# Fitting a nanobody to a charged helical surface

How does a binder hold on to a surface whose side chains are already comfortable in water? The target, a DUF305 domain-containing protein from Alphaproteobacteria, presents helices where acidic and basic residues surround small nonpolar patches. Covering a polar group costs hydration, which new interactions must repay.

Target sequence: MNHEGHGEHQAEGLSDNPVIRDYQVANNRMHADMAIEFSGDADLDFLRGMIPHHQGAIDMARVVLDHGSDPEVGKLAQAIIEAQEKEIAQMKKWLSDRSQ

Starting nanobody: EVQLLESGGGEVQPGGSLRLSCAASGFTFSRNIMSWYRQAPGKQREWVSTIGRRGYTFYAESVKGRFTISRDNAKNTLYLQMSSLRAEDTAVYYCAAIERLYDDGESSYGDYRRYWGQGTLVTVKP

Folding the sequences together gives this model.
Amino acid sequence: MNHEGHGEHQAEGLSDNPVIRDYQVANNRMHADMAIEFSGDADLDFLRGMIPHHQGAIDMARVVLDHGSDPEVGKLAQAIIEAQEKEIAQMKKWLSDRSQ
Amino acid sequence: EVQLLESGGGEVQPGGSLRLSCAASGFTFSRNIMSWYRQAPGKQREWVSTIGRRGYTFYAESVKGRFTISRDNAKNTLYLQMSSLRAEDTAVYYCAAIERLYDDGESSYGDYRRYWGQGTLVTVKP
Repeated sequence: MNHEGHGEHQAEGLSDNPVIRDYQVANNRMHADMAIEFSGDADLDFLRGMIPHHQGAIDMARVVLDHGSDPEVGKLAQAIIEAQEKEIAQMKKWLSDRSQ
Repeated sequence: EVQLLESGGGEVQPGGSLRLSCAASGFTFSRNIMSWYRQAPGKQREWVSTIGRRGYTFYAESVKGRFTISRDNAKNTLYLQMSSLRAEDTAVYYCAAIERLYDDGESSYGDYRRYWGQGTLVTVKP
């Protein structure tokens, strides 16, 4: 099990393998963006946390489309992107509505 | 900077064929993921097909077996060969590119620029 100091490193600890490196970057971004201060409002905290979680899934799916060769895995990755972009847009709208 | 210019749209009869082209400039075409999307009147934009930088191809179930995506990296051009066209294929077709912004040792964190063309209309008549 390889641990490289989560959430603190951007260029350091990244692999020279381009596939591994791209997944590491996606994972590091997701962890940084999910480090939010929870308010205790379950609805609000869900929206604030799920947007970066969904973005992380999209980032990983794009790694598959950039480097992968399995047509079934790529099709799943594309489906993930399409569905989760729609959900992010909805969650951002709900957050905007609640802040006014 | 980045420009995506679609062409080849038009009217066809059911069962006909069309070839769409997308001329790209302003980025390193060969290193980027390229896609086709479409939007029918009154509907949400939907994904059609994607081709990765290594040339592997991915298709929505609704077009698999009828459409073929390809790229010519020497001409910076993306293609969509459409055959066995049906009324439900009527839509504006958009070329899309995703450009990744990072260098080897100091990545931009998940920063992708998505670019869209202006679209080309495909109409399949009854």

All structures and outcomes here are computed predictions, not measurements. Numbering is sequential along each chain, rather than by an antibody scheme.

Initially, the binder's CDR1 and CDR2 loops lie around target L65 to G74, its framework meets target K75, Q78 and E82, and CDR3 reaches target D22, R29, R62 and E85.

## 1. Y56L

Binder Y56, in CDR2, rests against target loop residues G68 and S69. The variant ranks lower than the start and is dropped. No reliable pose emerges, so a need for the flat ring is only a guess.

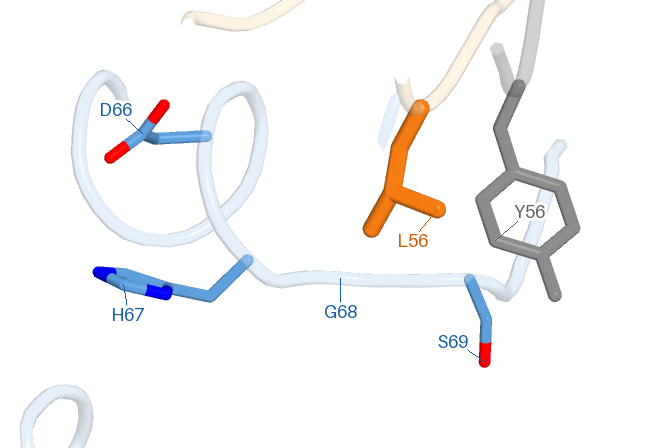
Y56L near target D66, H67, G68 and S69, with the old side chain gray, the new one orange and target residues blue. Throughout, dashed lines are the polar contacts of just the one model drawn; only those that persist from model to model count as bonds in the text.

## 2. Y102D

In CDR3, Y102 grazes target D22. The ranking is essentially unchanged, and tyrosine stays. Aspartate finds no lasting partner, suggesting that this position contributes little.

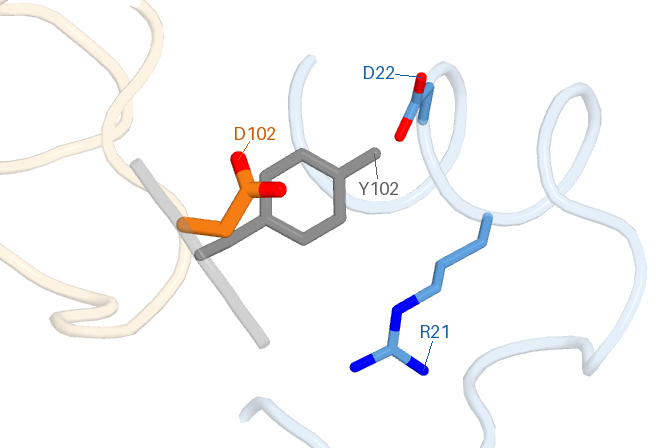
Y102D near target R21 and D22.

## 3. Y109R

CDR3 residue Y109 lies against target Q10 and makes a backbone hydrogen bond with target R29. The predicted effect is positive, giving a new running best.

Arginine only brushes R29. Elsewhere, binder R53 gains a salt bridge to target D22, and binder R54 and Y56 meet target H67, while binder W47 leaves target E82. The benefit is probably indirect.

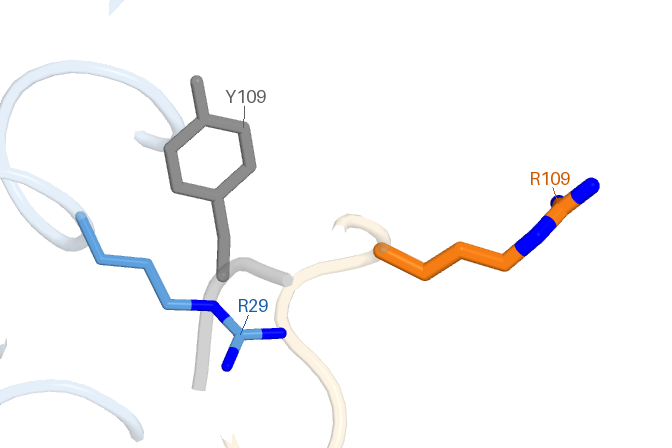
Y109R near target R29, with the old binder superposed on the new pose.

## 4. I98Y and L101N

Within CDR3, I98 meets target R62 through packing and a backbone hydrogen bond, while L101 skims target R29. The pair ranks about level with the running best and is not kept. N101 hydrogen-bonds to R29, and Y98 retains only the packing, so gain and loss may cancel.

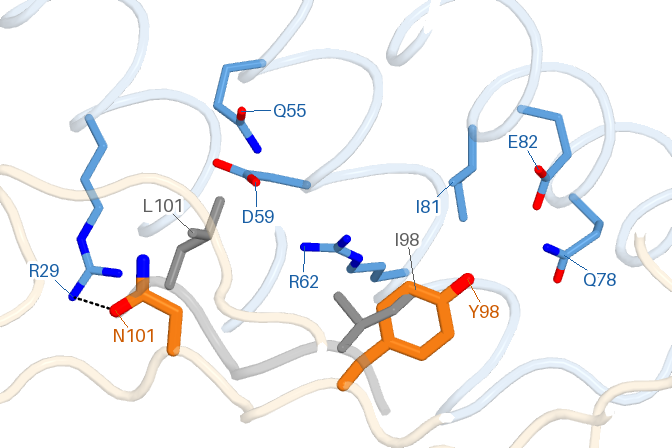
I98Y and L101N with target residues including R29, D59 and R62.

## 5. G110M

G110, in CDR3, has only faint contact with target R29, D33 and Q55. This variant ranks higher and becomes the running best.

The pose shifts, and methionine settles against target D22, A26, D59 and V63. Its flexible, nonpolar side chain plausibly covers a patch around A26 and V63 that glycine cannot fill.

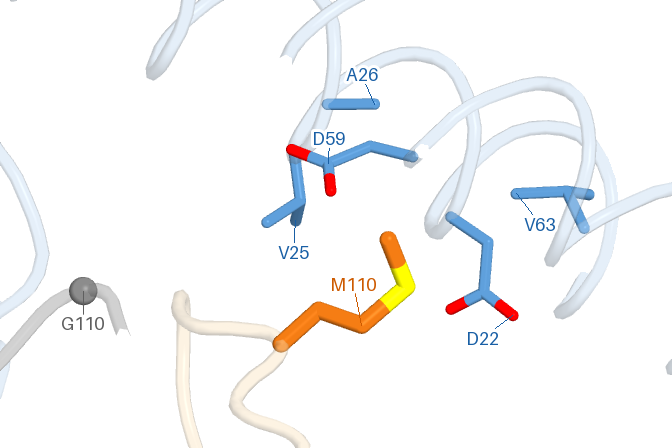
G110M near target D22, A26, D59 and V63, with the old binder superposed on the new pose.

## 6. F58L

The ring of CDR2 residue F58 spans target L65, P71 and G74. The predicted effect is negative, so phenylalanine stays. Of that patch, leucine reaches only G74, and binder Y37, R54 and K64 lose polar contacts. Although binder Y56 gains contacts nearby, the smaller side chain seems to cover this surface less well.

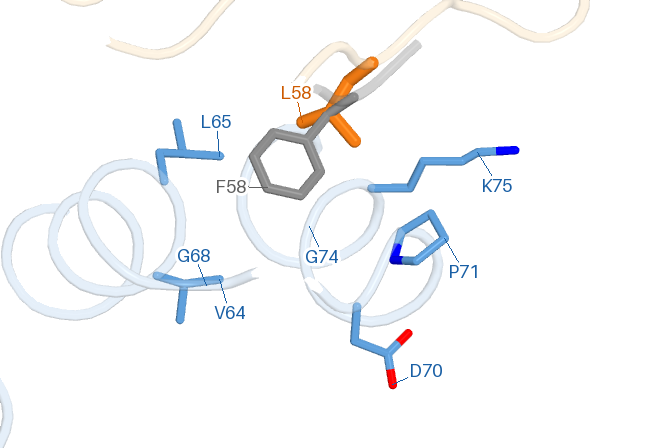
F58L near target L65, P71 and G74.

## 7. I33Q and I98T

I33, in CDR1, sits against target L65 and D66, while I98, in CDR3, now just grazes target R62. Together the replacements rank higher, and both are carried forward.

Q33 preserves the packing, extends it to R62, and hydrogen-bonds to D66 and to R62's backbone and side chain. T98 also lies against R62 and hydrogen-bonds to it. Neutral polar groups likely suit these neighboring opposite charges, though this variant cannot divide the credit.

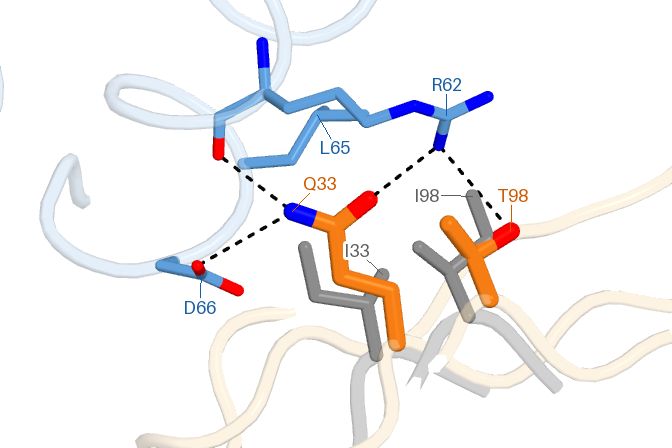
I33Q and I98T near target R62, L65 and D66.

## 8. G52Y and R54H

In CDR2, G52 lightly contacts target L65 and D66, and R54 leans on target D66 and H67. The predicted effect is strongly negative, and neither is kept. The binder cannot be placed reliably. Tyrosine may crowd the target helix, but losing arginine could also matter.

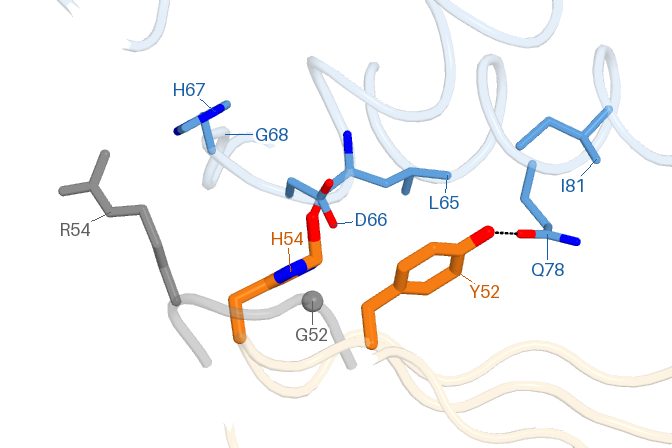
G52Y and R54H with target residues including L65, D66 and H67.

## 9. Q33F

Binder Q33 hydrogen-bonds to target R62 and D66 while fitting against both and L65. Phenylalanine ranks lower and is discarded. It keeps the packing but cannot supply those hydrogen bonds, and binder R53 loses its salt bridge to D66. Filling the space is apparently not enough.

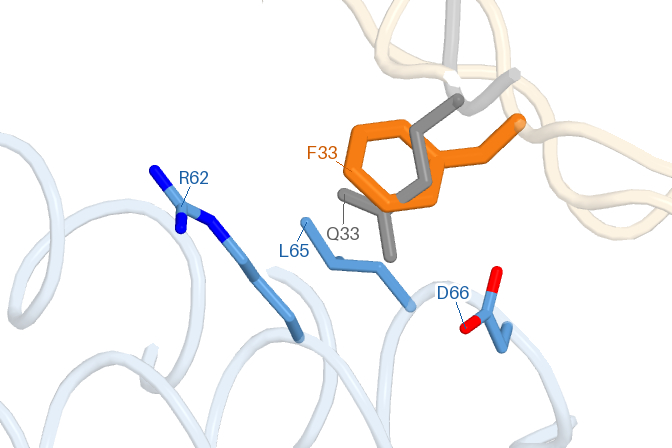
Q33F near target R62, L65 and D66.

## 10. Y112I

CDR3 residue Y112 lies against target R62. The replacement has a negative predicted effect, leaving the running best unchanged. Isoleucine merely skims target Q55 and D59, and binder D111 loses a salt bridge to target R29. Aromatic rings pair well with arginine's flat, charged end, which may explain the preference.

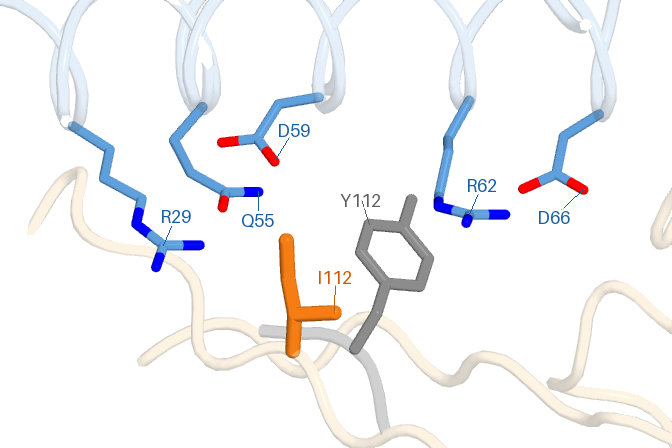
Y112I near target R29, Q55, D59 and R62.

## 11. Y112L and R114T

Both CDR3 residues adjoin target R62: Y112 rests on it, while R114 brings a like charge close and forms a salt bridge with target E85. The variant ranks far lower and is dropped.

L112 contacts target D59 instead, T114 has no stable partner, and binder Y37 and T50 lose contacts with target E82 and Q78, respectively. Losing ring and salt bridge together probably compounds the damage.

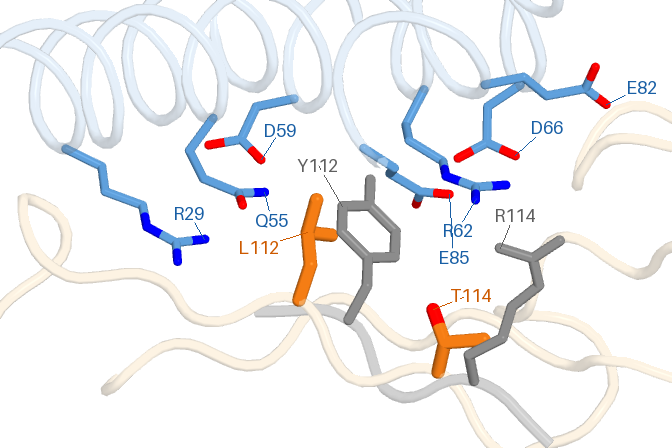
Y112L and R114T near target D59, R62, E82 and E85.

## 12. Y59L

Y59, in CDR2, makes marginal contact with target K75. The predicted effect is neutral, and the replacement is not kept. Leucine is similarly peripheral, which may explain the tolerance. Binder Q44 gains a hydrogen bond to target K86, while binder Y56 leaves target H67.

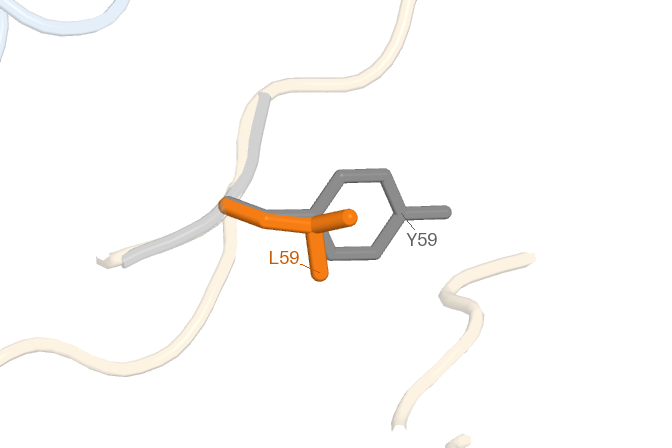
Y59L, with no target residue near enough to draw.

## 13. Q33R

Binder Q33 nestles against target R62, L65 and D66, hydrogen-bonding to the charged pair. Arginine ranks lower, so glutamine remains.

R33 forms a salt bridge with D66, but binder R53 loses its own, and the new positive charge sits close to R62. The replacement seems to trade one bridge for another while adding repulsion and sacrificing glutamine's hydrogen bonds.

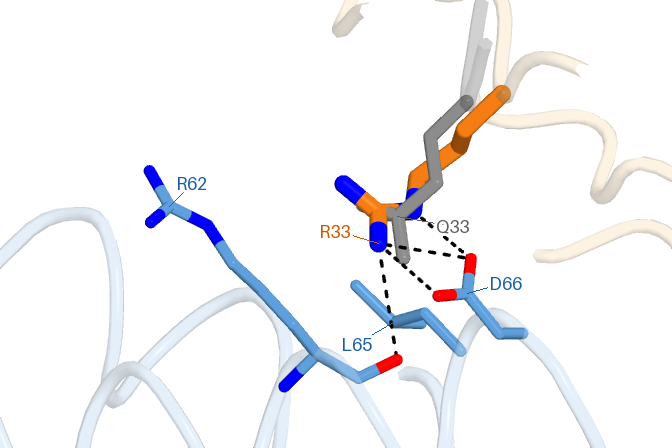
Q33R near target R62, L65 and D66.

## 14. R100S

CDR3 residue R100 forms a salt bridge with target D22. The ranking hardly moves, and arginine is retained. Serine has no persistent target contact, while binder Y112 gains packing against target D59. The bridge appears dispensable, perhaps because water serves these charges nearly as well.

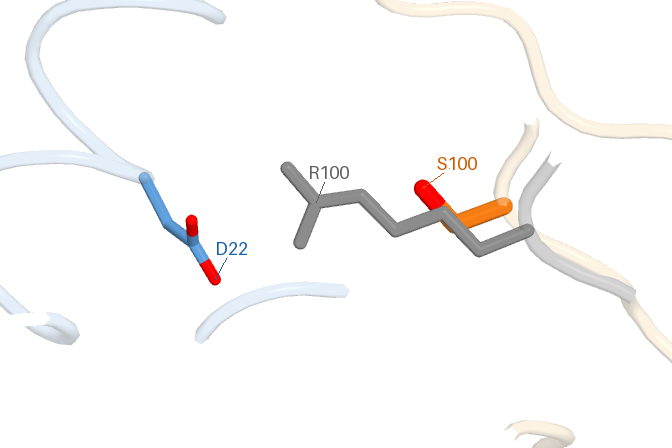
R100S near target D22.

## 15. N32S and R114K

N32, in CDR1, has no consistent target contact; R114, in CDR3, pairs with target E85 close to target R62. The predicted effect is positive, and both replacements enter the running best.

S32 remains unengaged, and K114 keeps both the salt bridge and the like-charge neighbor. Binder W47 gains packing against target K75, and binder R54 hydrogen-bonds to target H67. The local contacts do not explain the gain, and neither replacement can be credited alone.

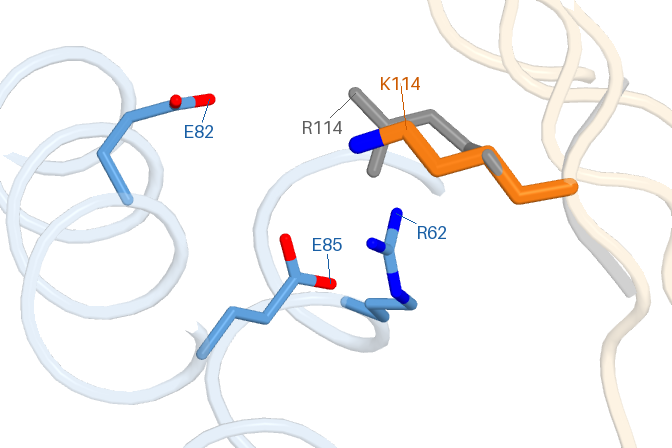
R114K near target R62, E82 and E85.

## 16. G52K and D111E

G52, in CDR2, brushes target L65, and D111, in CDR3, scarcely reaches target R29. This pair ranks far lower and is rejected. No dependable pose is found. Both variants that enlarge position 52 behave this way, suggesting little room there, although each includes another replacement.

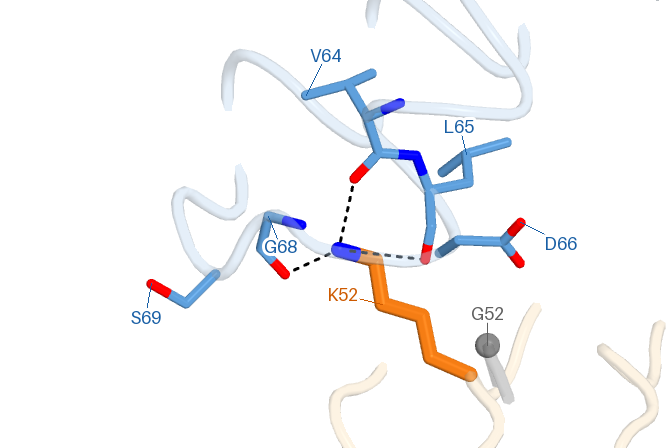
G52K near target V64, L65, D66, G68 and S69.

## 17. T98K and R109K

In CDR3, T98 sits against target R62 and hydrogen-bonds to it, while R109 grazes target V25. The predicted effect is negative, and neither is carried forward.

K98 gains a salt bridge to target E85, but loses the hydrogen bond and puts positive charge beside R62. K109 still only grazes V25, making position 98 the likelier cause, though it is not isolated.

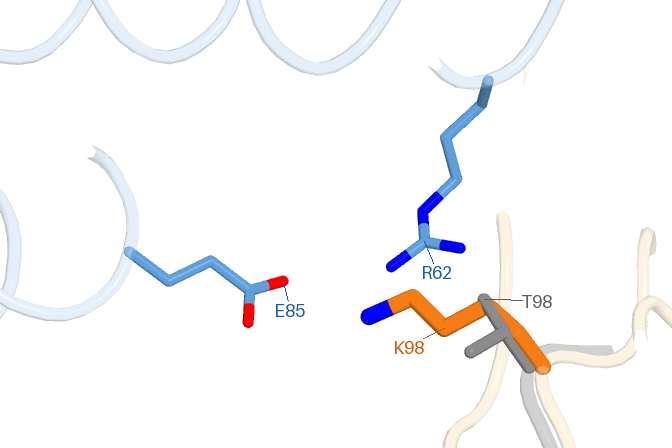
T98K near target R62 and E85.

## What the predictions favor

The overall best is variant 15, carrying N32S, I33Q, I98T, Y109R, G110M and R114K. It ranks far higher than the start, with a confidently predicted interface.

Final sequence: EVQLLESGGGEVQPGGSLRLSCAASGFTFSRSQMSWYRQAPGKQREWVSTIGRRGYTFYAESVKGRFTISRDNAKNTLYLQMSSLRAEDTAVYYCAATERLYDDGESSRMDYRKYWGQGTLVTVKP

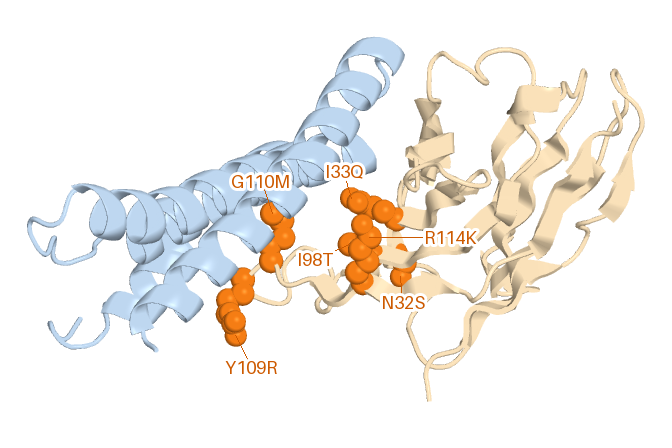
The final complex, with the target pale blue, the binder pale orange and side chains that differ from the start as orange spheres.

Around target R62 and D66, the predictions favor neutral hydrogen-bonding side chains: glutamine at binder position 33 and, less certainly, threonine at 98. They favor aromatic rings at 58 over target L65 and P71, at 112 against target R62, and probably at 56 along the target loop. Methionine at 110 suits the patch at target A26 and V63, and a positive residue at 114 pairs with target E85. Binder Y37, W47 and T50 meet the helix bearing target Q78 and E82, though no replacement tests them.

The predictions argue against swapping those rings for branched aliphatic side chains, adding positive charge at 33 or probably 98, and, tentatively, enlarging G52. A new salt bridge is no guarantee of improvement on this surface, where an acidic partner often has a basic neighbor.